Designing an antibody Fv against an actinomycete N-acetyltransferase

The surface this antibody covers on the N-acetyltransferase from Actinomycetes spans strands bearing phenylalanine and methionine, neighbouring helices that mix isoleucines with charged side chains, and the loop at the C terminus. All structures and outcomes here come from computer prediction, and no binding has been measured in the laboratory.

The target sequence is: MTDDNRTNDPAANGDRDRDENETPVRDDNRAIPGDREIEVRDELENNRFALVVDEEYAGFAYYEKFTGMRDFTHTEIEGAFEGQGLSKILIKEALDQAIIAGDEIVATCPAVRRFIRKNPEYRDRVRVNE

The starting Fv is: VH: QVQLVQSGAEVKKPGSSVKVSCKASGYTFSRYGLHWVRQAPGQGLEWIGWIISGLGFIEYNEKFKGKATITADESTNTAYMELSSLRSEDTAVYYCARSEDGPGLGYWGQGTLVTVSS VL: DIQMTQSPSTLSASVGDRVTITCRSSQSVSTFLGVNYLEWYQQKPGKAPKLLIYKASNLQSGVPARFSGSGSGTEFTLTISSLQPDDFATYYCFQTFSRSFTFGQGTKVEVK

Predicted starting complex, target first:
Amino acid sequence: MTDDNRTNDPAANGDRDRDENETPVRDDNRAIPGDREIEVRDELENNRFALVVDEEYAGFAYYEKFTGMRDFTHTEIEGAFEGQGLSKILIKEALDQAIIAGDEIVATCPAVRRFIRKNPEYRDRVRVNE
Amino acid sequence: QVQLVQSGAEVKKPGSSVKVSCKASGYTFSRYGLHWVRQAPGQGLEWIGWIISGLGFIEYNEKFKGKATITADESTNTAYMELSSLRSEDTAVYYCARSEDGPGLGYWGQGTLVTVSS
Amino acid sequence: DIQMTQSPSTLSASVGDRVTITCRSSQSVSTFLGVNYLEWYQQKPGKAPKLLIYKASNLQSGVPARFSGSGSGTEFTLTISSLQPDDFATYYCFQTFSRSFTFGQGTKVEVK
């Protein structure tokens, strides 16, 4: 699967410290990078789900909201957070929260389409325009 | 305040068609699903289909595919439902309904009686 | 299509009675995340339906607390804990899980 977005490819990250300060030194209850505090927030006022890692924005899944339906249009991970599998976490949480809220899914975003292809349990909530 | 105002009653002959309108006000028309539901005299409710005009999304009850055509005109905030090849069994009150901000049909038009008789 | 079957079709009751209406679907209307795509509507003669319950158990704003819904999967229940004069009406369940939404055939609650 050539455009598989299962995880960001970590092979391109030869320099572990290249663009990110990964040290969560404000709070020693925080785990080291594999155990970071990760949250996905529905920011309705900005039409996006925000991926938050140790209180920093790490990416977004944008949508256009219609009543009972969300069209996921664009997904991005901030450069300092690429290559860590975070895109999959963001998309999964975004879809789960949208479905729990009672919304159907339209997947304009290629990354979201790839995720749904790999996770067919979501297909009964995905709508195709006719 | 949300309002859905439907066109008036129609009497039609079998084999003809009818187009019922639903003029919406009080909300952003393109952002909400607008549904069509019918009820034959003394019978239960039947869902026909829905449209979200801003998404270009239309979905029909399989029973009504090829029979019903749902359209919308965003410039007039008006949805339409057309039934073709009318039969006496199509005699019913036809409702338009809007989804709530969440699930469920919280706003309904007043209904349009369509009578099909020779 | 998902068939929705209500029971009973008609129910005679008195003010103050506990009323229970059952809705059965021919296949599950619950997602893998446990969201129930089942709604309940009330309709009085000559009037449009009124939404009572969404997602099987959530009470719509403005609906009296004596109404409640429960169930998951293929079986759902609408309960009126103490029937009031305003509650004599026909009740419909409605599934929005599939792409072809369907109502139950209705349950008429009438004066005993």
């Amino acid at each position: 699967m050539t455009d598989d977005n299962r995880t960001n490819d970590p092979a391109a990250n030869g320099d572990r410290d290249r663009d990110e300060n990964e040290t969560p030194v404000r709070d020693d209850n925080r785990a080291i990078p594999g155990d970071r505090e990760i949250e996905v927030r529905d920011e309705l006022e900005n039409n996006r789900f925000a991926l938050v890692v140790d209180e920093e924005y790490a990416g977004f899944a944008y949508y256009e909201k219609f009543t009972g339906m969300r069209d996921f249009t664009h997904t991005e991970i901030e450069g300092a957070f690429e290559g860590q599998g975070l895109s999959k976490i963001l998309i999964k949480e975004a879809l789960d929260q949208a479905i729990i809220a009672g919304d159907e899914i339209v997947a304009t975003c290629p990354a979201v389409r790839r995720f749904i292809r790999k996770n067919p349990e979501y297909r009964d909530r995905v709508r195709v325009n006719e | 305040q949300v309002q859905l105002v439907q066109s008036g009653a129609e009497v039609k002959k079998p084999g003809s068609s009818v187009k019922v309108s639903c003029k919406a006000s009080g909300y952003t028309f393109s952002r909400y699903g607008l549904h069509w539901v019918r009820q034959a005299p003394g019978q239960g409710l039947e869902w026909i289909g829905w449209i979200i005009s801003g998404l270009g999304f239309i979905e029909y009850n399989e029973k009504f595919k090829g029979k019903a055509t749902i359209t919308a005109d965003e410039s007039t905030n008006t949805a339409y439902m057309e039934l073709s090849s009318l039969r006496s069994e199509d005699t019913a009150v036809y409702y338009c309904a809007r989804s709530e901000d969440g699930p469920g049909l919280g706003y309904w038009g007043q209904g349009t009686l369509v009578t099909v008789s020779s | 299509d998902i068939q929705m079957t209500q029971s009973p079709s008609t129910l005679s009751a008195s003010v103050g009675d506990r009323v229970t209406i059952t809705c059965r679907s021919s296949q599950s209307v619950s997602t893998f995340l446990g969201v129930n795509y089942l709604e309940w509507y009330q309709q009085k003669p000559g009037k449009a339906p009124k939404l009572l319950i969404y997602k099987a158990s959530n009470l719509q704003s403005g609906v009296p607390a004596r109404f409640s819904g429960s169930g998951s999967g293929t079986e759902f229940t609408l309960t009126i804990s103490s029937l009031q004069p305003d509650d004599f009406a026909t009740y419909y369940c409605f599934q929005t899980f599939s792409r072809s939404f369907t109502f139950g055939q209705g349950t008429k609650v009438e004066v005993k």

Residues are numbered sequentially along each chain, not by an antibody convention. Binder residues are marked heavy-chain or light-chain. Each step makes its substitutions in the incumbent, the best design so far, and is judged against it.

1. What follows from F to S at position 32 and F to L at position 97, both in the light chain? The variant is far inferior by the score, and the starting design stays. Light-chain F32 lies against target E121 and Y122, and light-chain F97 against target D124 and R125. The variant has no reliable predicted placement, so its contacts are unknown. Losing two aromatic rings plausibly removes much of the light chain's support, but their effects cannot be separated.

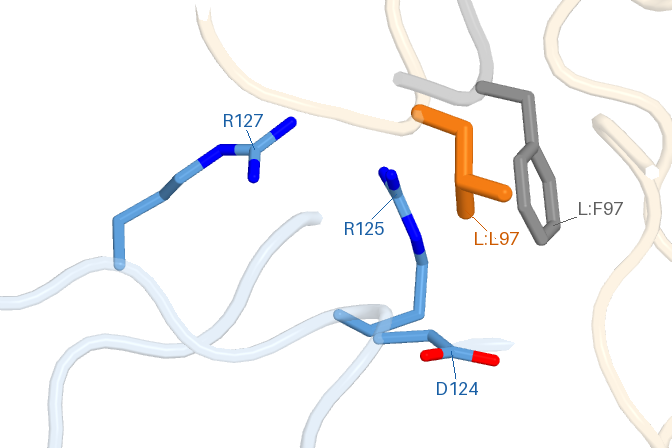
Light-chain F to L at position 97, with the old side chain gray, the new one orange, and target D124, R125 and R127 blue. These views use one predicted model apiece and draw its polar contacts as dashes; only those that persist from model to model count as bonds in the text.

2. How does the design respond to heavy-chain I to L at position 52 with light-chain Y to F at position 37? It is about level by the score, and neither substitution is kept. Heavy-chain L52 meets target F66 and M69 as isoleucine does. Light-chain F37 gives up a hydrogen bond to target E104 but keeps target R125 and adds G102, which suggests that the bond is dispensable.

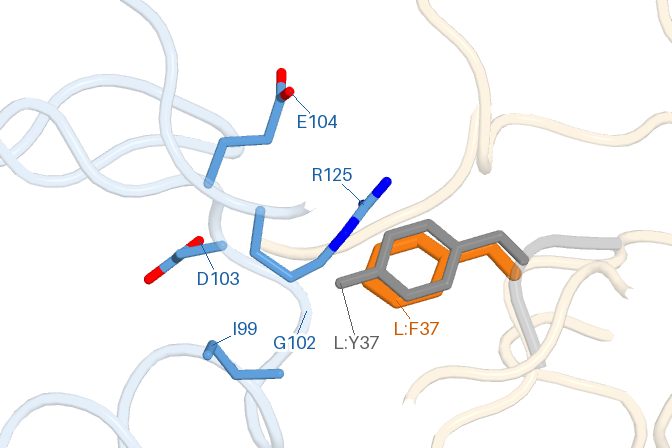
Light-chain Y to F at position 37, near target G102, E104 and R125.

3. What happens with F to Y at both heavy-chain position 57 and light-chain position 97? The pair is superior by the score and becomes the incumbent. Heavy-chain Y57 keeps target M69 and R127 and also reaches V128. Light-chain Y97 hydrogen-bonds to target D124, and its backbone now bonds to target R127 as well as R125. Adding polar bonds while retaining the rings probably helps, although neither substitution is tested alone.

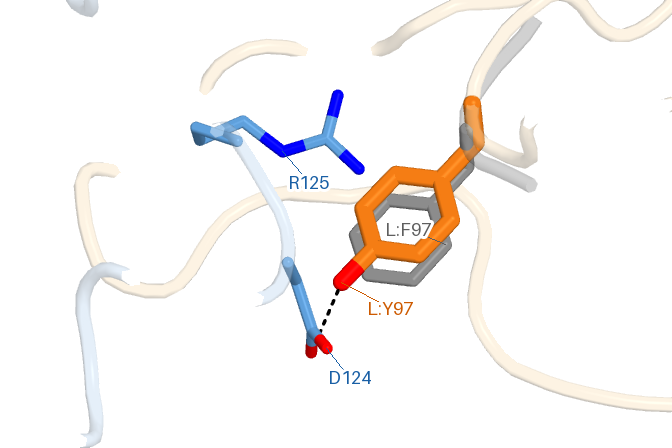
Light-chain F to Y at position 97, beside target D124 and R125.

4. Where does heavy-chain G to Y at position 54 leave the design? Far inferior by the score, so glycine stays. The glycine only grazes target F66, whereas tyrosine rests against it. However, heavy-chain R31 loses its packing with target E64, and heavy-chain L55 loses target M69. The loop may need glycine's small size or backbone freedom to seat its other residues.

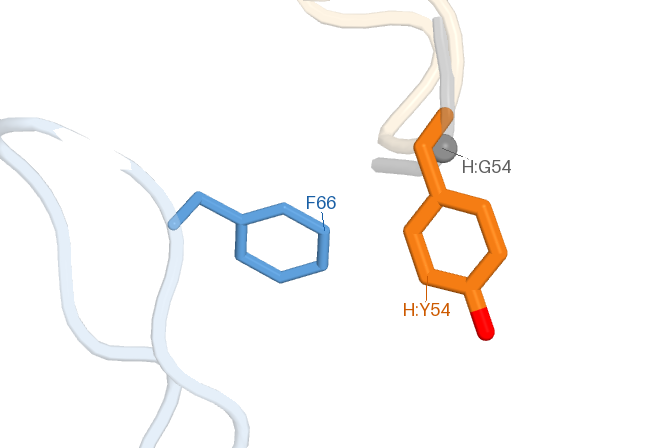
Heavy-chain G to Y at position 54, next to target F66.

5. What comes of Y to W at both heavy-chain position 32 and light-chain position 97? By the score this step is inferior, and it is dropped. Heavy-chain W32 sits against target T67 as tyrosine does. Light-chain W97 packs against target D124 and R125 and keeps the backbone bonds, but lacks the hydrogen bond to D124. That loss is one possible cause, and the added bulk at either site is another.

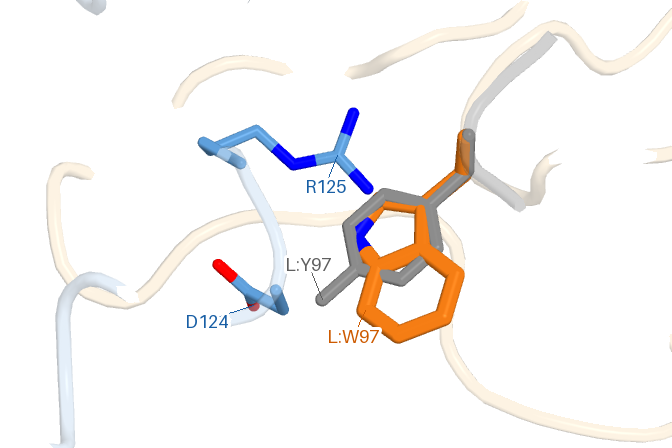
Light-chain Y to W at position 97, with target D124 and R125.

6. How does light-chain Y to L at position 37 fare? It proves superior by the score and is carried forward. The tyrosine touches and hydrogen-bonds to target E104, while leucine only brushes target E104 and R125. Heavy-chain R31 also stops packing against target E64. These lost contacts do not explain the gain, though target E104 may be better off exposed to water.

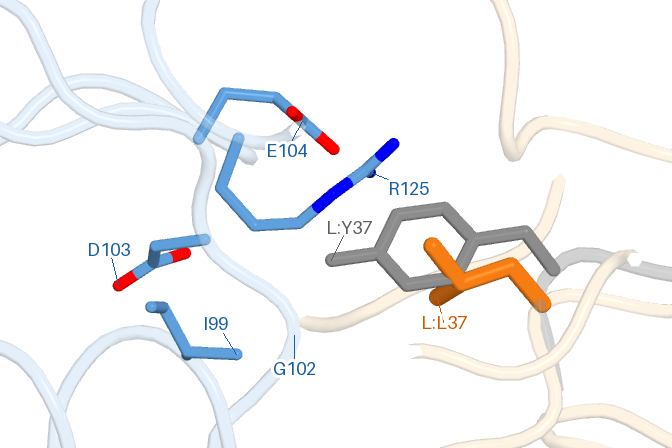
Light-chain Y to L at position 37, among target I99, E104 and R125.

7. What is the effect of heavy-chain Y to F at position 57 together with light-chain Y to T at position 97? The result is far inferior by the score, and both tyrosines remain. Heavy-chain F57 still covers target M69 and R127. Light-chain T97 keeps only a backbone bond to target R125, losing the ring's packing and the bonds to target D124 and R127. The contacts point toward the threonine as the more damaging change.

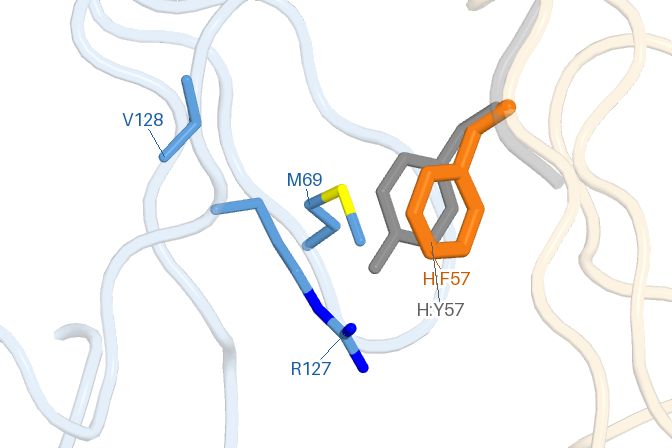
Heavy-chain Y to F at position 57, with target M69, R127 and V128.

8. Suppose the light chain takes L to H at position 33 and Y to F at position 97: what then? The incumbent holds, as this variant is far inferior by the score. Light-chain H33 keeps leucine's neighbours, target D96, I99 and I100, and adds a hydrogen bond to D96. Light-chain F97 loses the bond to target D124. A polar ring against two isoleucines may be costly, as may the missing hydroxyl.

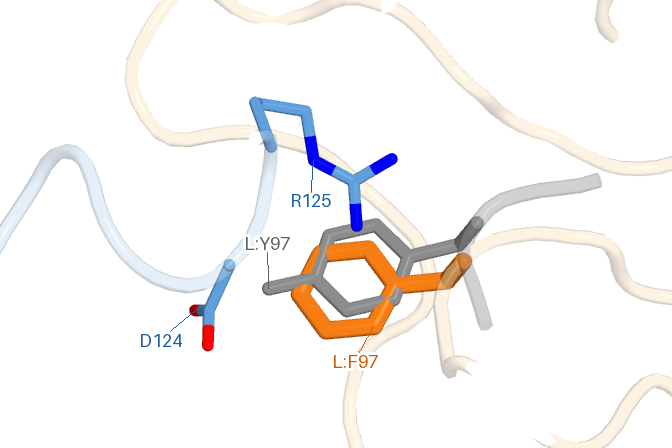
Light-chain Y to F at position 97, alongside target D124 and R125.

9. What does heavy-chain Y to E at position 57 do? It makes the design far inferior by the score and is discarded. Glutamate forms a salt bridge with target R127 but gives up the ring's packing against target M69 and R127. Light-chain hydrogen bonds to target A101, V126 and R127 disappear too. A complementary charge apparently cannot replace an aromatic surface here.

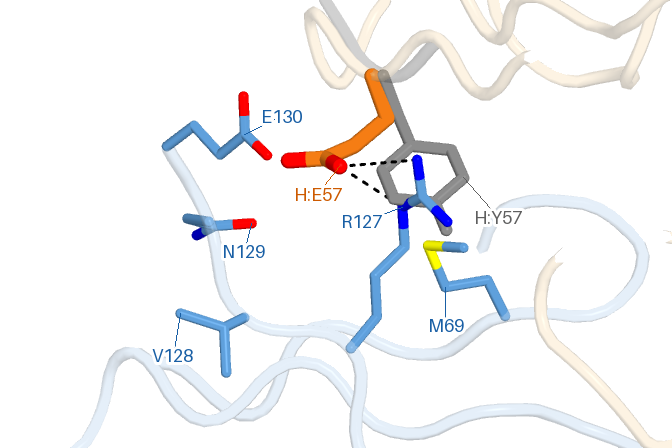
Heavy-chain Y to E at position 57, near target M69 and R127 through E130.

10. How do heavy-chain I to L at position 52 and light-chain Y to L at position 97 perform together? They are far inferior by the score, and neither is adopted. Heavy-chain L52 preserves the contacts with target F66 and M69. Light-chain L97 scarcely reaches target R125 and makes none of the tyrosine's hydrogen bonds. Since the same heavy-chain substitution is tolerated within step 2, the lost tyrosine is the likelier cause.

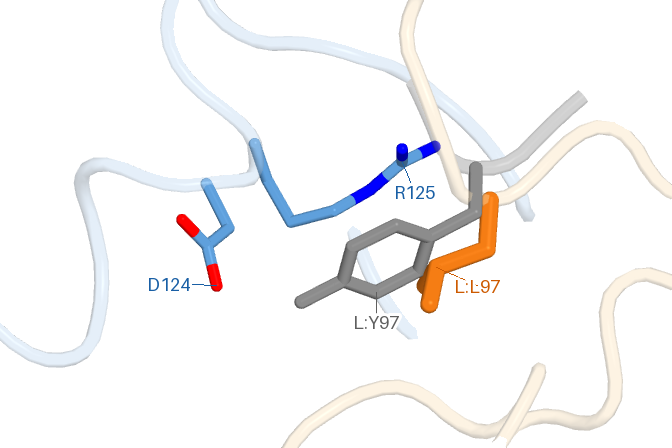
Light-chain Y to L at position 97, shown with target D124 and R125.

11. What results from heavy-chain Y to S at position 32 plus light-chain S to T at position 30? This step is superior by the score, and both substitutions join the incumbent. Heavy-chain S32 hydrogen-bonds to target T67, where tyrosine merely rests against it. Light-chain position 30 has no lasting target contact with either residue. A small hydroxyl partner plausibly suits the target's threonine, though an indirect light-chain contribution remains possible.

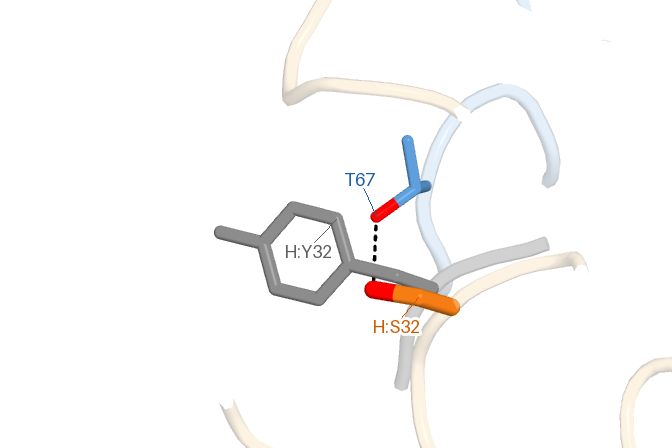
Heavy-chain Y to S at position 32, beside target T67.

12. What about light-chain R to S at position 99? The score is essentially unchanged, and arginine stays. Light-chain R99 bonds to the backbone of target V126 but brings its positive charge close to target R127. Serine still touches R127 and has neither the bond nor the repulsion, so the two effects may cancel.

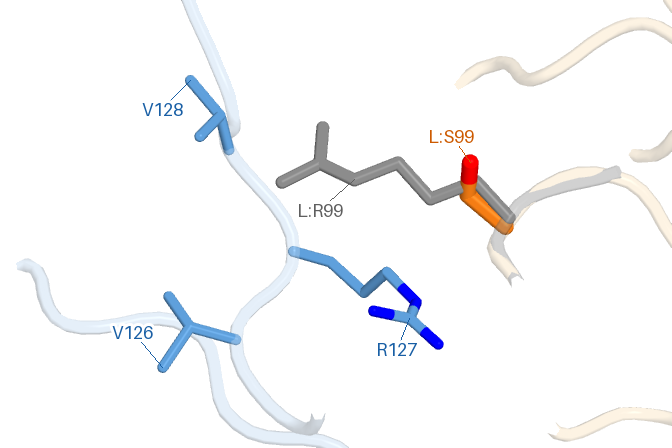
Light-chain R to S at position 99, with target V126, R127 and V128.

13. How does the light chain respond to L to F at position 37 and Y to F at position 97? The variant comes out inferior by the score and is set aside. Light-chain F37 gains packing against target G102 and R125, while light-chain F97 loses the hydrogen bond to target D124. Heavy-chain S32 also loses its bond to target T67, although other heavy-chain bonds form nearby. The result fits a preference for light-chain Y97 without isolating it.

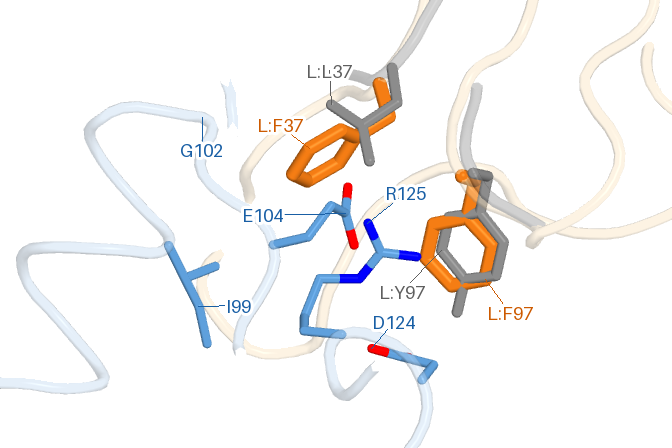
Light-chain L to F at position 37 and Y to F at position 97, near target G102, E104, D124 and R125.

14. What follows from heavy-chain I to T at position 52? By the score it is far inferior, so isoleucine is retained. Heavy-chain I52 lies against target F66 and M69, whereas the threonine variant cannot be placed on the target with confidence. A smaller, polar side chain probably suits this hydrophobic patch poorly, given that leucine maintains both contacts.

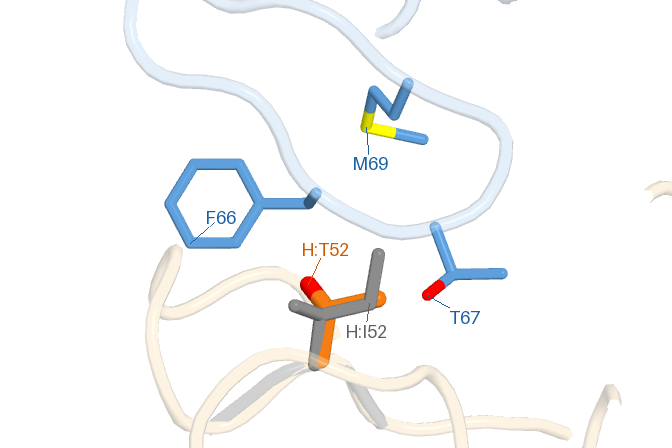
Heavy-chain I to T at position 52, overlaid on the earlier design's pose with target F66, T67 and M69.

15. Where do heavy-chain S to T at position 32 and light-chain F to Y at position 32 lead? To a design that is inferior by the score, leaving the incumbent in place. Heavy-chain T32 hardly meets target T67 and lacks serine's hydrogen bond. Light-chain Y32 keeps target E121 but loses I99 and Y122. Both sites seem sensitive to small additions, and either could account for the decline.

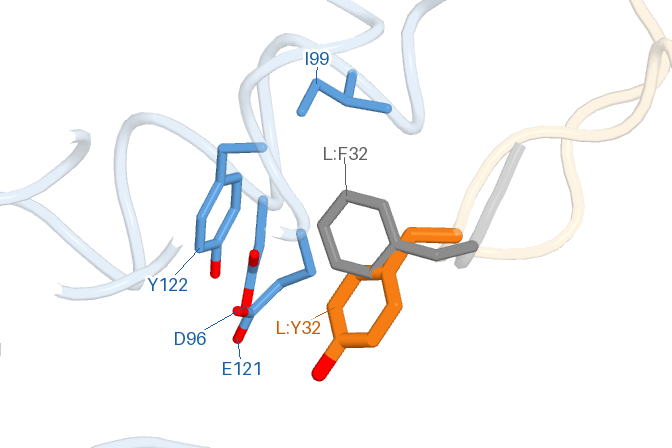
Light-chain F to Y at position 32, among target D96, I99, E121 and Y122.

16. What is the outcome of heavy-chain E to R at position 59 with light-chain F to L at position 32? The pair is far inferior by the score and is not kept. Heavy-chain R59 turns a like-charge approach to target E130 into a salt bridge and bonds to the backbone of target V128. Light-chain L32 retains target E121 but loses I99 and Y122, and bonds to target T67 and V126 vanish elsewhere. These losses may outweigh the new charge pair, or the arginine may itself disturb the fit.

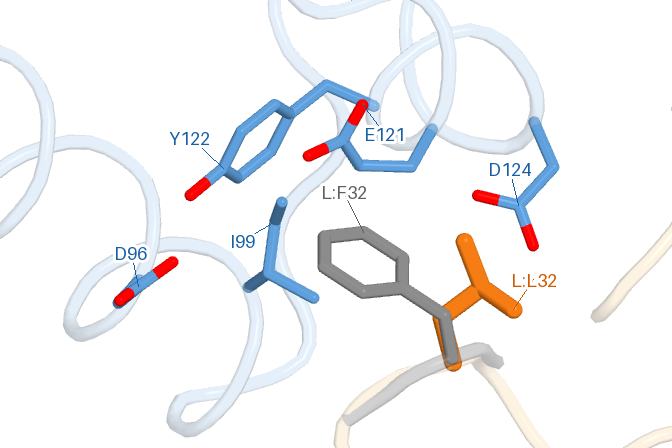
Light-chain F to L at position 32, near target I99, E121 and Y122.

17. How does heavy-chain Y to E at position 57 fare alongside light-chain S to Q at position 98? The combination is far inferior by the score, and the incumbent stands. Heavy-chain Y57 covers target M69, R127 and V128, while light-chain S98 only skims target R127. No dependable complex is predicted for the variant. Step 9 suggests that the glutamate could be enough to cause the drop, leaving the glutamine's effect unknown.

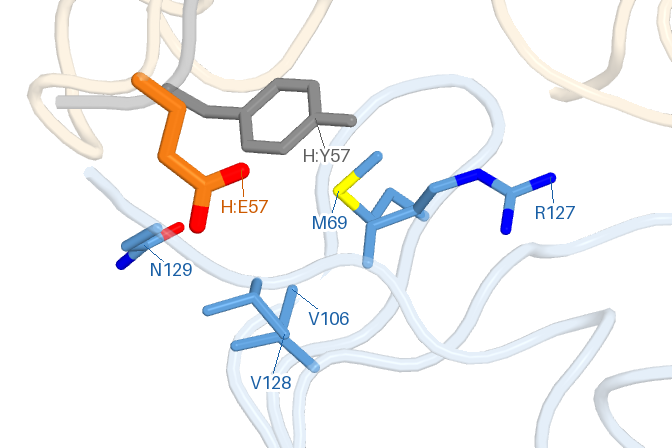
Heavy-chain Y to E at position 57, overlaid on the earlier design's pose with target M69, R127 and V128.

The best design overall is the one from step 11, which is far superior to the start by the score and has a confidently predicted interface. It carries heavy-chain S32 and Y57 with light-chain T30, L37 and Y97.

Its sequence is: VH: QVQLVQSGAEVKKPGSSVKVSCKASGYTFSRSGLHWVRQAPGQGLEWIGWIISGLGYIEYNEKFKGKATITADESTNTAYMELSSLRSEDTAVYYCARSEDGPGLGYWGQGTLVTVSS VL: DIQMTQSPSTLSASVGDRVTITCRSSQSVTTFLGVNLLEWYQQKPGKAPKLLIYKASNLQSGVPARFSGSGSGTEFTLTISSLQPDDFATYYCFQTYSRSFTFGQGTKVEVK

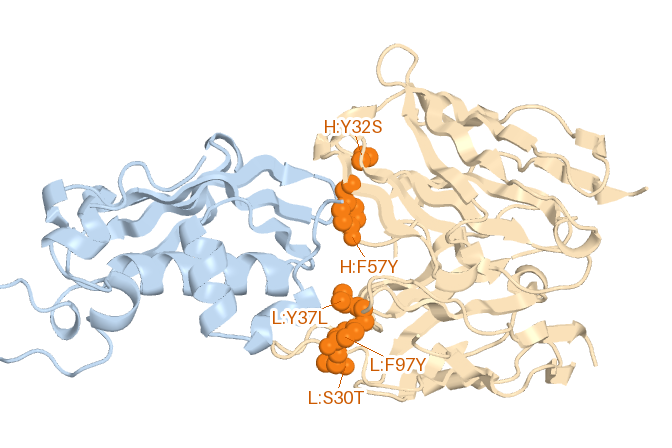
The final complex, with the target pale blue, the binder pale orange, and side chains that differ from the start as orange spheres.

On the heavy-chain side, the predictions favor hydrophobic cover for the patch formed by target F66 and M69, supplied by W50, I52, L55 and an aromatic ring at position 57. They also favor glycine at heavy-chain position 54 and, with less certainty, serine at heavy-chain position 32 as a partner for target T67.

On the light-chain side, they favor Y97, which combines packing against target D124 and R125 with a hydrogen bond to D124 and backbone bonds to the target's C-terminal segment. Light-chain F32 spans target I99, E121 and Y122, while nonpolar light-chain L33 and V35 lie over the target's helical isoleucines. At light-chain position 37, leucine is preferred to tyrosine despite making less contact.

The clearest things to avoid, according to the predictions, are threonine at heavy-chain position 52, tyrosine at 54 and glutamate at 57. Every paired substitution that replaces light-chain F32 or Y97 also fares worse. In these models, a new salt bridge does not make up for lost aromatic packing.